# Editing a nanobody against a ribosomal-protein-serine acetyltransferase

A single tyrosine is the only aromatic residue at this site on a Bacillales ribosomal-protein-serine acetyltransferase. It stands on a helix rich in aliphatic side chains, next to a β-strand carrying both charges. The binder is a nanobody of 118 residues. All structures and outcomes here come from computational prediction, and none has been tested by experiment.

Target sequence: MSENAQGNGIITKCIQSLTRYLFDEMKLNRIEIQCAAGNTKSIKVPERLGFTAEGIKKDGQWLHDHYEDIVIYSLLEKDWRKMFGNL

Starting nanobody: QVQLVESGGGLVQAGGSLRLSCAASGSTFSDLNIGWYRQAPGKQRDFLAVIPPASIIIYADSVKGRFTISRDNAKNTAYLQMNSLKVEDTAVYYCAADSGTYPRLHYWGQGTQVTVSS

Numbering is sequential along each chain and follows no antibody scheme. Each round edits the nanobody that ranks best so far, called the incumbent.

In the starting model, Ile57 and Tyr59 of the binder's CDR2 pair their backbones with target Gln34 and Glu32, while Ile56 and Ile58 bring hydrophobic side chains against the target's helix and strand. Framework Tyr37 and Phe47 cover target Met26, and Asp61 forms a salt bridge with target Arg30. In CDR3, Pro103 rests on target Ser17 and Arg104 pairs with target Glu25.

## Val33, Tyr52, Ile54 and His58

With valine in place of Asn33, tyrosine in place of Pro52, isoleucine in place of Ala54 and histidine in place of Ile58, the design ranks worse and is set aside. The nanobody adopts a different pose. Position 58 leaves target Leu18 and Ile33 for Asp24, Tyr52 hydrogen-bonds to target Arg20, Ile54 shifts to target Lys13 and Cys14, and Val33 meets distant target Leu87. No single edit can be blamed for the move.

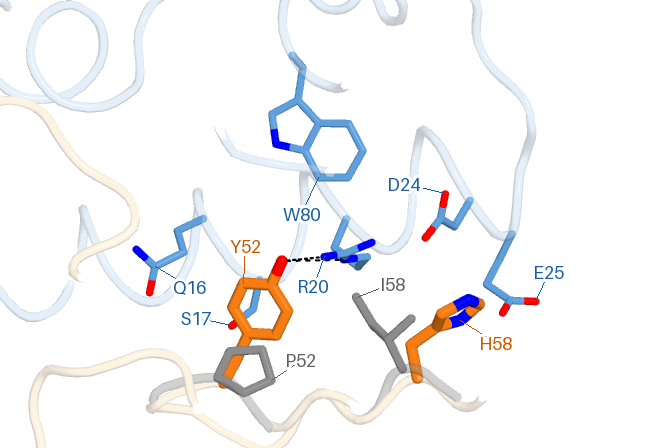
His58 and Tyr52 near target Gln16, Ser17, Arg20 and Asp24, with the old binder laid onto the new pose; old side chains are gray, new ones orange and target residues blue. Dashes in these pictures mark polar contacts in a single prediction; the text goes by what most predictions agree on, which may be fewer bonds.

## Tyr57 and Trp58

Tyrosine in place of Ile57, with tryptophan in place of Ile58, gives a poorer predicted binder. Tyr57 keeps the backbone pairing and adds a hydrogen bond to target Gln61, and Trp58 extends to target Ile15 and Leu22. However, binder Ala54, Ser55 and Ile56 each lose a contact, so the larger rings may displace the neighbouring part of CDR2.

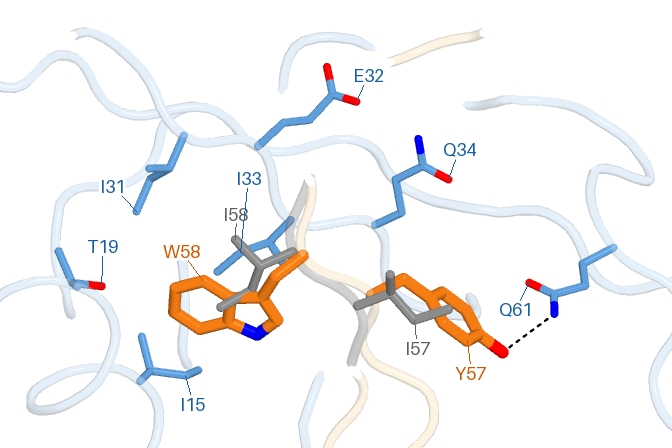
Trp58 and Tyr57 with target Ile15, Ile33, Gln34 and Gln61.

## Gly58 and Gln103

When glycine stands in place of Ile58 and glutamine in place of Pro103, the modelled interface deteriorates sharply, and no reliable pose emerges. Glycine removes the side chain that lay against target Leu18 and Ile33. That is a plausible cause, although the CDR3 edit beside target Ser17 may contribute.

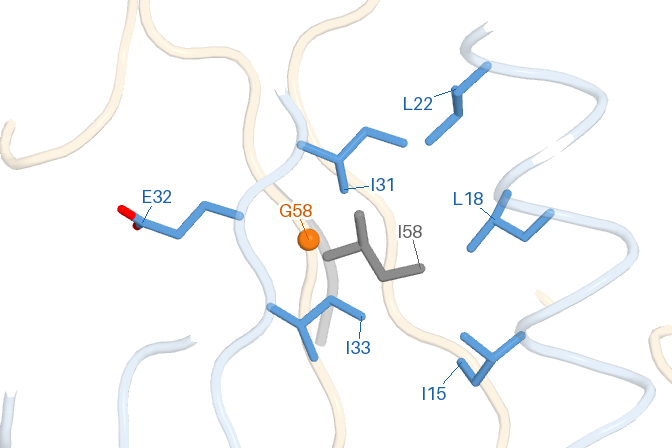
The Gly58 edit with target Ile15, Leu18, Leu22 and Ile33.

## Lys56, Ser57, Gln59 and Asp103

Lysine in place of Ile56, serine in place of Ile57, glutamine in place of Tyr59 and aspartate in place of Pro103 are together predicted to be severely damaging. The nanobody cannot be placed with confidence. All four edits add polarity, and Lys56 brings a charge to where isoleucine met target Ile15 and Val45, which would be costly to bury.

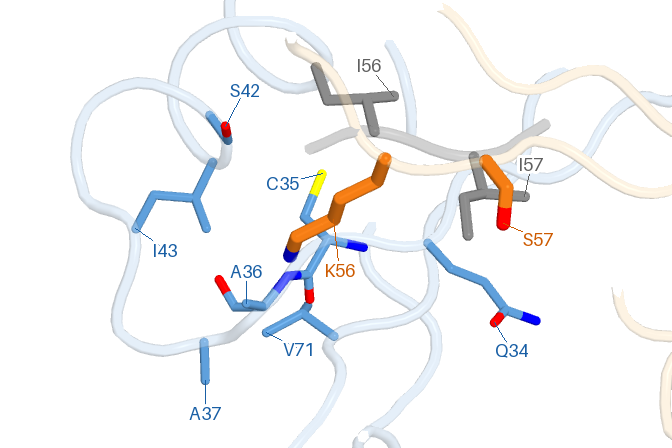
Lys56 and Ser57, laid onto the earlier pose, near target Gln34, Cys35 and Ser42.

## Lys58 and Leu59

The pairing of lysine in place of Ile58 and leucine in place of Tyr59 is expected to reduce affinity greatly. The pose is uncertain, so the explanation rests on the old contacts. Target Leu18 and Ile33 offer lysine no counter-charge, and leucine lacks the ring that lay along target Gln34.

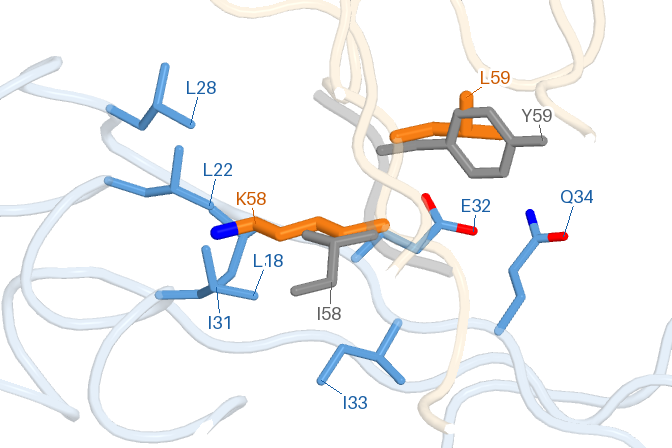
Lys58 and Leu59, laid onto the earlier pose, with target Leu18, Glu32, Ile33 and Gln34.

## Tyr52 and Val58

A design with tyrosine in place of Pro52 and valine in place of Ile58 ranks far worse, with no dependable binding mode. Valine is a little shorter than isoleucine, while tyrosine is much bulkier than the proline that grazed target Cys14, Ile15 and Leu18. Both designs with Tyr52 fail to hold the original pose, suggesting crowding, but both also alter position 58.

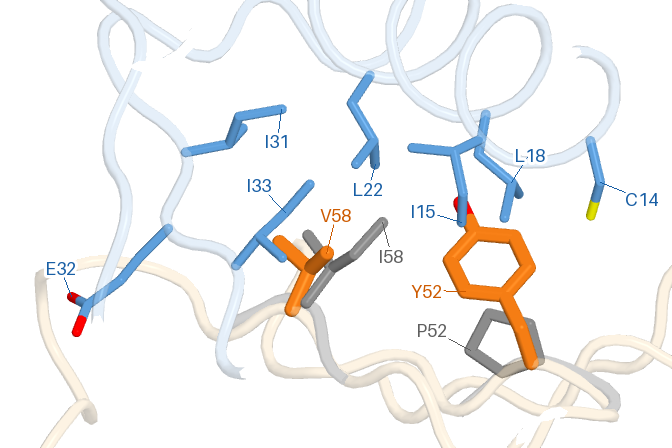
Val58 and Tyr52, laid onto the earlier pose, with target Cys14, Ile15, Leu18 and Ile33.

## Asn59, Val98, Asn103 and Trp106

Asparagine in place of Tyr59, valine in place of Asp98, asparagine in place of Pro103 and tryptophan in place of His106 make a poorer predicted binder. Asn59 keeps the backbone bond to target Glu32 but gives up the side-chain contact with Gln34. The CDR3 edits gain nothing: Asn103 stays on target Ser17, Val98 only brushes target Leu18, and Trp106 finds no stable partner. Binder Ser55 and Ile56 also lose contacts, and the starting design remains the incumbent.

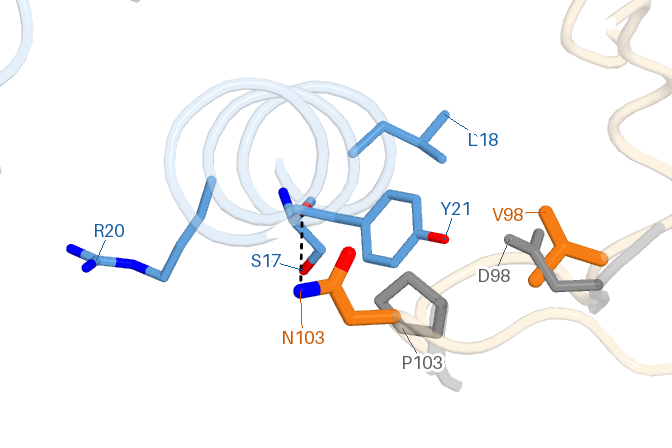
Asn103 and Val98 with target Ser17, Leu18 and Tyr21.

## Met58 and Glu102

With methionine in place of Ile58 and glutamate in place of Tyr102, the modelled interface improves, and this design becomes the incumbent. Met58 retains target Leu18 and Ile33 and also reaches Ile15. Nearby, binder Val50 gains target Leu18 and binder Ile56 gains target Ile33. A flexible, unbranched hydrophobic chain may fit this groove more closely. Position 102 has no lasting contact before or after, which points to methionine without isolating it.

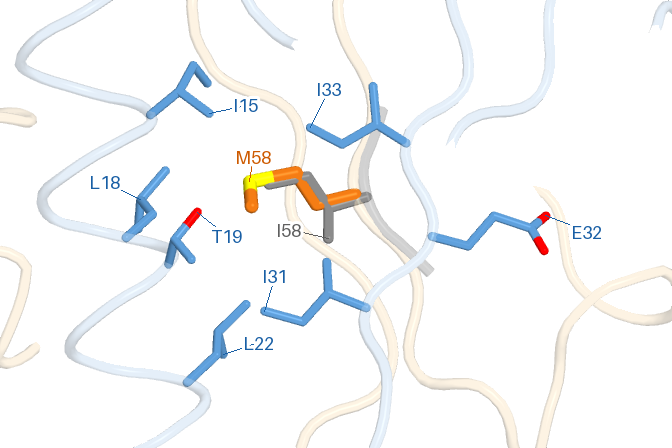
Met58 among target Ile15, Leu18, Ile31 and Ile33.

## Arg59 and Tyr103

Arginine in place of Tyr59, combined with tyrosine in place of Pro103, is predicted to be damaging. Arg59 gains a salt bridge to target Glu32 but leaves Gln34. Tyr103 makes a backbone hydrogen bond to target Ser17 but lacks proline's contact with Leu18. Binder Ile56 loses target Ile15 and Ile33, and binder Arg104 loses its salt bridge, so the new polar bonds apparently fail to repay the disruption.

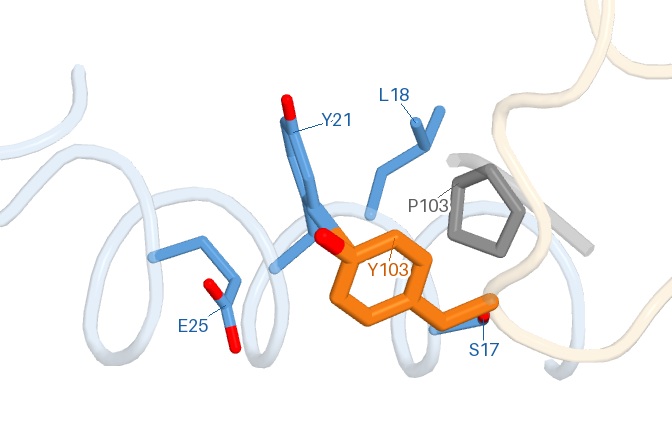
Tyr103 with target Ser17, Leu18, Tyr21 and Glu25.

## Pro56 and Asp103

Proline in place of Ile56 and aspartate in place of Pro103 yield a much poorer predicted binder, without a trustworthy pose. In the incumbent, Ile56 fills the space among target Ile15, Ile33, Cys35, Ser42 and Val45, and Pro103 touches target Ser17, Leu18 and Tyr21. Proline probably cannot fill the first site, and a carboxylate seems ill suited to the second.

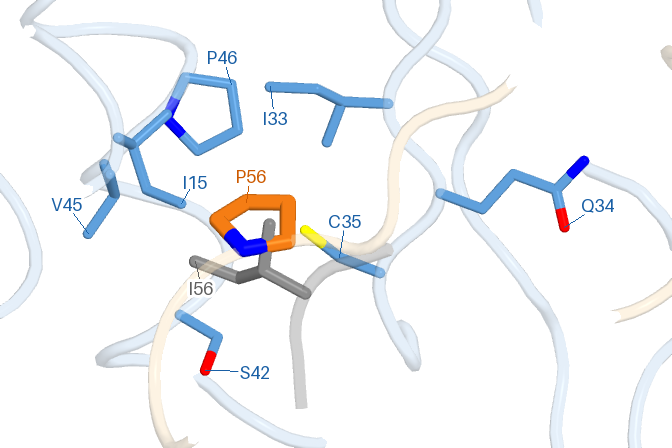
Pro56, laid onto the earlier pose, with target Ile15, Ile33, Cys35 and Val45.

## His56 and His59

Histidine in place of both Ile56 and Tyr59 is expected to reduce affinity sharply. No convincing complex forms in the model. A flat, polar ring is an unlikely match for the largely aliphatic pocket around position 56, though losing tyrosine from target Gln34 could also matter.

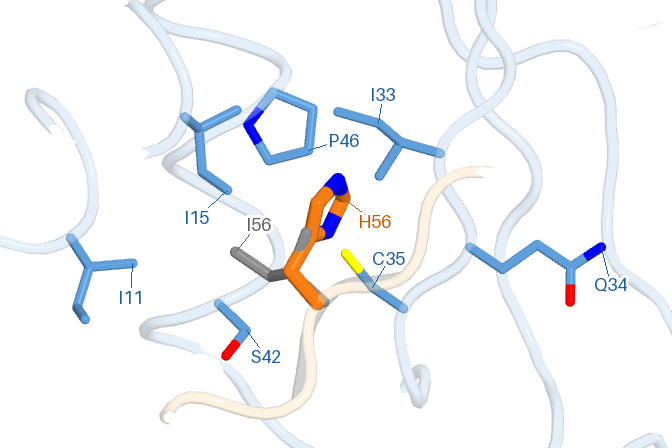
His56, laid onto the earlier pose, with target Ile15, Ile33, Cys35 and Ser42.

## Gly55 and Ala100

With glycine in place of Ser55 and alanine in place of Gly100, the design ranks far worse and its placement becomes uncertain. Glycine lacks the hydroxyl with which Ser55 could hydrogen-bond to target Asn39 and Ser42, and alanine adds a methyl close to target Cys14. These small changes do not clearly explain so large a fall.

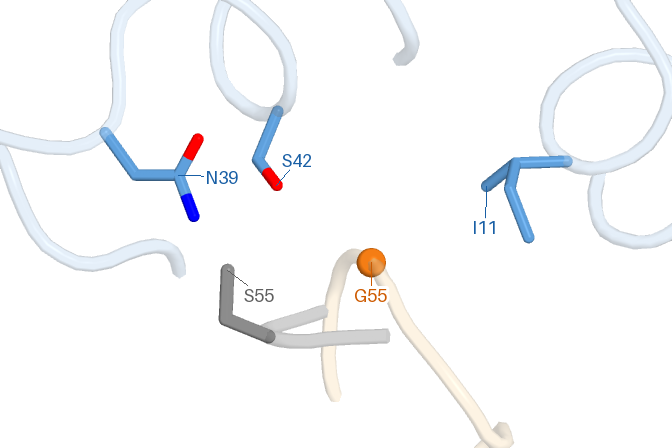
Gly55, laid onto the earlier pose, near target Ile11, Asn39 and Ser42.

## Gly54 and Leu101

Glycine in place of Ala54, together with leucine in place of Thr101, is predicted to be advantageous, and both edits are carried forward. Position 54 gives up target Ile11, while Leu101 reaches target Lys13, probably along its aliphatic stem, where threonine had no steady partner. Binder Arg104 and His106 now touch target Tyr21, and the close approach of binder Asp61 to like-charged target Glu32 disappears. The benefit may come from this wider settling.

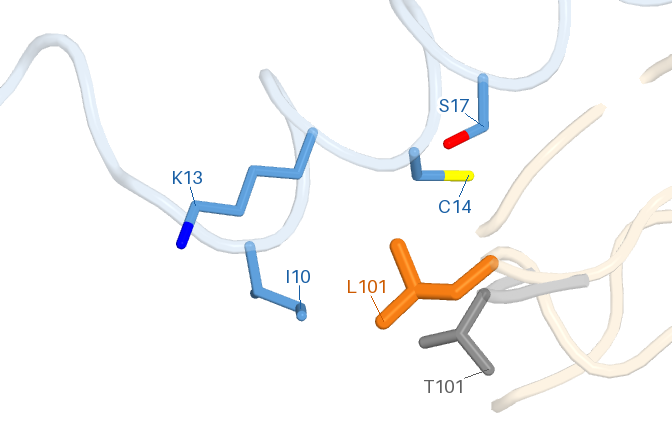
Leu101 with target Ile10, Lys13, Cys14 and Ser17.

## Leu57 and Lys104

Leucine in place of Ile57 and lysine in place of Arg104 are predicted to be tolerated, leaving the rank about level and the incumbent unchanged. Leu57 keeps the bond to target Gln34, which uses only backbone atoms. Lys104 preserves both the contact with target Tyr21 and the salt bridge to Glu25, suggesting that either long, positive side chain serves.

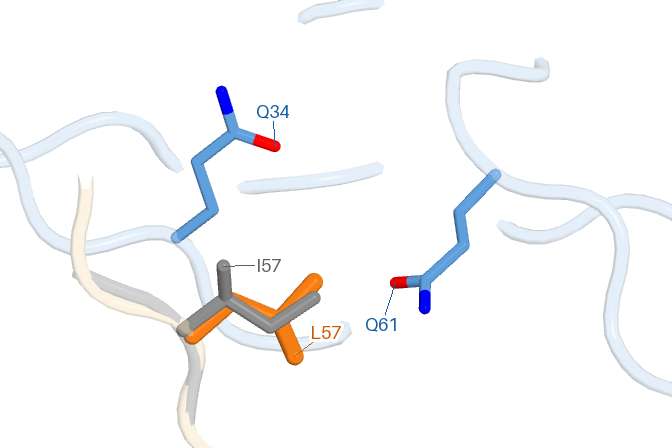
Leu57 beside target Gln34 and Gln61.

## Tyr100 and Gln101

Given tyrosine in place of Gly100 and glutamine in place of Leu101, the modelled interface deteriorates. Tyr100 settles against target Ile10 and Cys14, but Gln101 lets go of target Lys13. Binder Pro103 and Arg104 both lose target Tyr21, and the salt bridge to target Glu25 breaks. The large ring may lever CDR3 away from the helix.

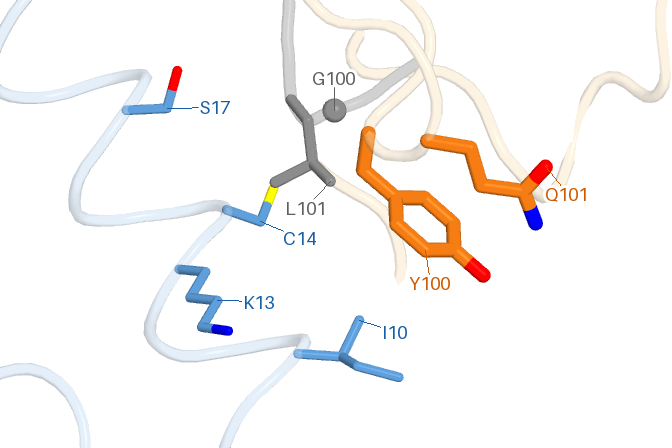
Tyr100 and Gln101 with target Ile10, Lys13, Cys14 and Ser17.

## Ala100 and Gly101

Alanine in place of Gly100, with glycine in place of Leu101, leaves predicted binding essentially unchanged, and the incumbent stays. Ala100 only skims target Cys14. Position 101 loses target Lys13 and binder His106 loses target Tyr21, so neither contact appears essential. This makes the bulk of Tyr100 the likelier problem in the previous round, and shows that Ala100 is not harmful in every setting.

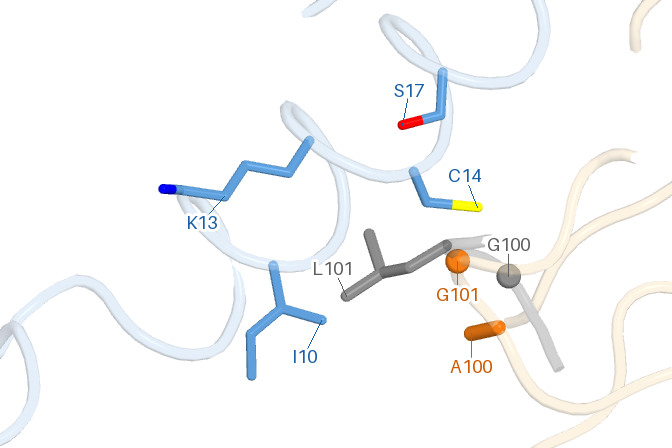
Gly101 and Ala100 with target Lys13, Cys14 and Ser17.

## Pro33 and Gly56

A design with proline in place of Asn33 and glycine in place of Ile56 is a far poorer predicted binder. Pro33, in CDR1, sits more firmly against target Cys14 and Leu18. Gly56 makes a backbone hydrogen bond to target Ser42 but abandons Ile15, Ile33 and Val45, and binder Ser55 loses its hydrogen bonds. The emptied pocket is the probable cause, consistent with the other replacements of Ile56.

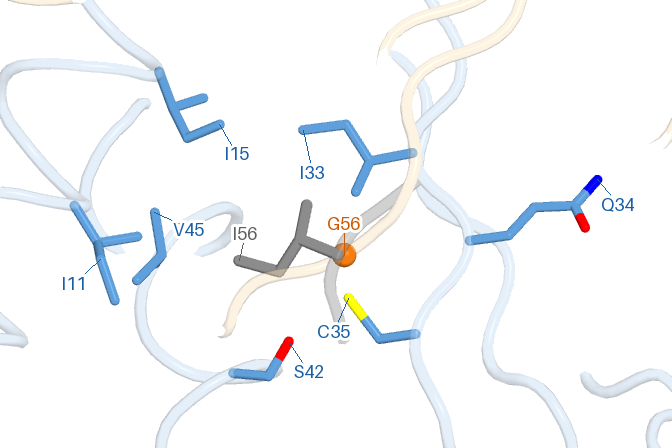
Gly56 with target Ile15, Ile33, Ser42 and Val45.

## Leu52, Gly55, Ile98 and Pro105

Leucine in place of Pro52, glycine in place of Ser55, isoleucine in place of Asp98 and proline in place of Leu105 are together expected to enhance affinity, and all are kept. The edited residues add little directly. Leu52 holds target Ile15 but loses Leu18, Gly55 gives up serine's hydrogen bonds, and Ile98 and Pro105 merely brush target Leu18 and Tyr21 respectively.

Elsewhere, binder Tyr37 gains a hydrogen bond to target Tyr21, and binder Leu101 gains target Cys14 and a backbone bond to Ser17, while a few other contacts lapse. Removing the charge of Asp98 near a hydrophobic surface may help, but credit cannot be divided. Gly55 accompanied a steep fall earlier, so its effect seems to depend on its surroundings.

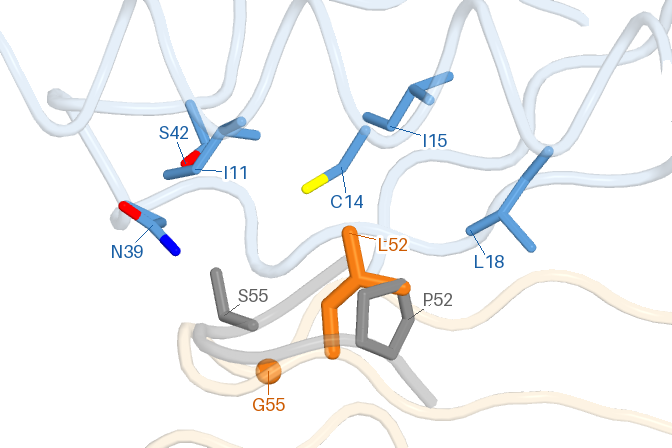
Leu52 and Gly55 with target Ile15, Leu18, Asn39 and Ser42.

## What the target asks of a binder

That last design is the best overall, ranking far better than the start, with a confidently predicted interface. It carries Leu52, Gly54, Gly55, Met58, Ile98, Leu101, Glu102 and Pro105.

Final nanobody: QVQLVESGGGLVQAGGSLRLSCAASGSTFSDLNIGWYRQAPGKQRDFLAVILPGGIIMYADSVKGRFTISRDNAKNTAYLQMNSLKVEDTAVYYCAAISGLEPRPHYWGQGTQVTVSS

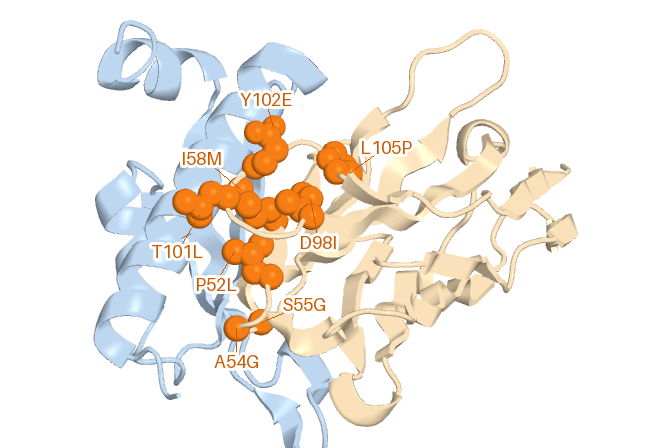
The final complex, with the target pale blue, the binder pale orange and side chains that differ from the start as orange spheres.

The predictions favor a CDR2 that pairs with the target's strand through the backbones of positions 57 and 59, with hydrophobic side chains of moderate size at 56 and 58. Isoleucine is preferred at 56, against target Ile15 and Ser42, and methionine at 58, among target Ile15, Leu18, Ile31 and Ile33. Position 57 accepts isoleucine or leucine, and every design that replaces Tyr59, which lies along target Gln34, ranks worse.

Around this core, the favored designs keep Tyr37 and Phe47 over target Met26 and Asp61 opposite target Arg30. In CDR3 they have a small residue at 100, proline at 103 against target Ser17, Leu18 and Tyr21, and a positive side chain at 104 for target Glu25. Position 101 is more permissive.

The predictions argue against charge, polar rings or loss of side-chain volume at 56 and 58, and against large aromatics at 52, 58 and 100. These preferences are inferred from edits made in combination. Across the rounds, a new contact rarely pays in the model when it displaces those around it.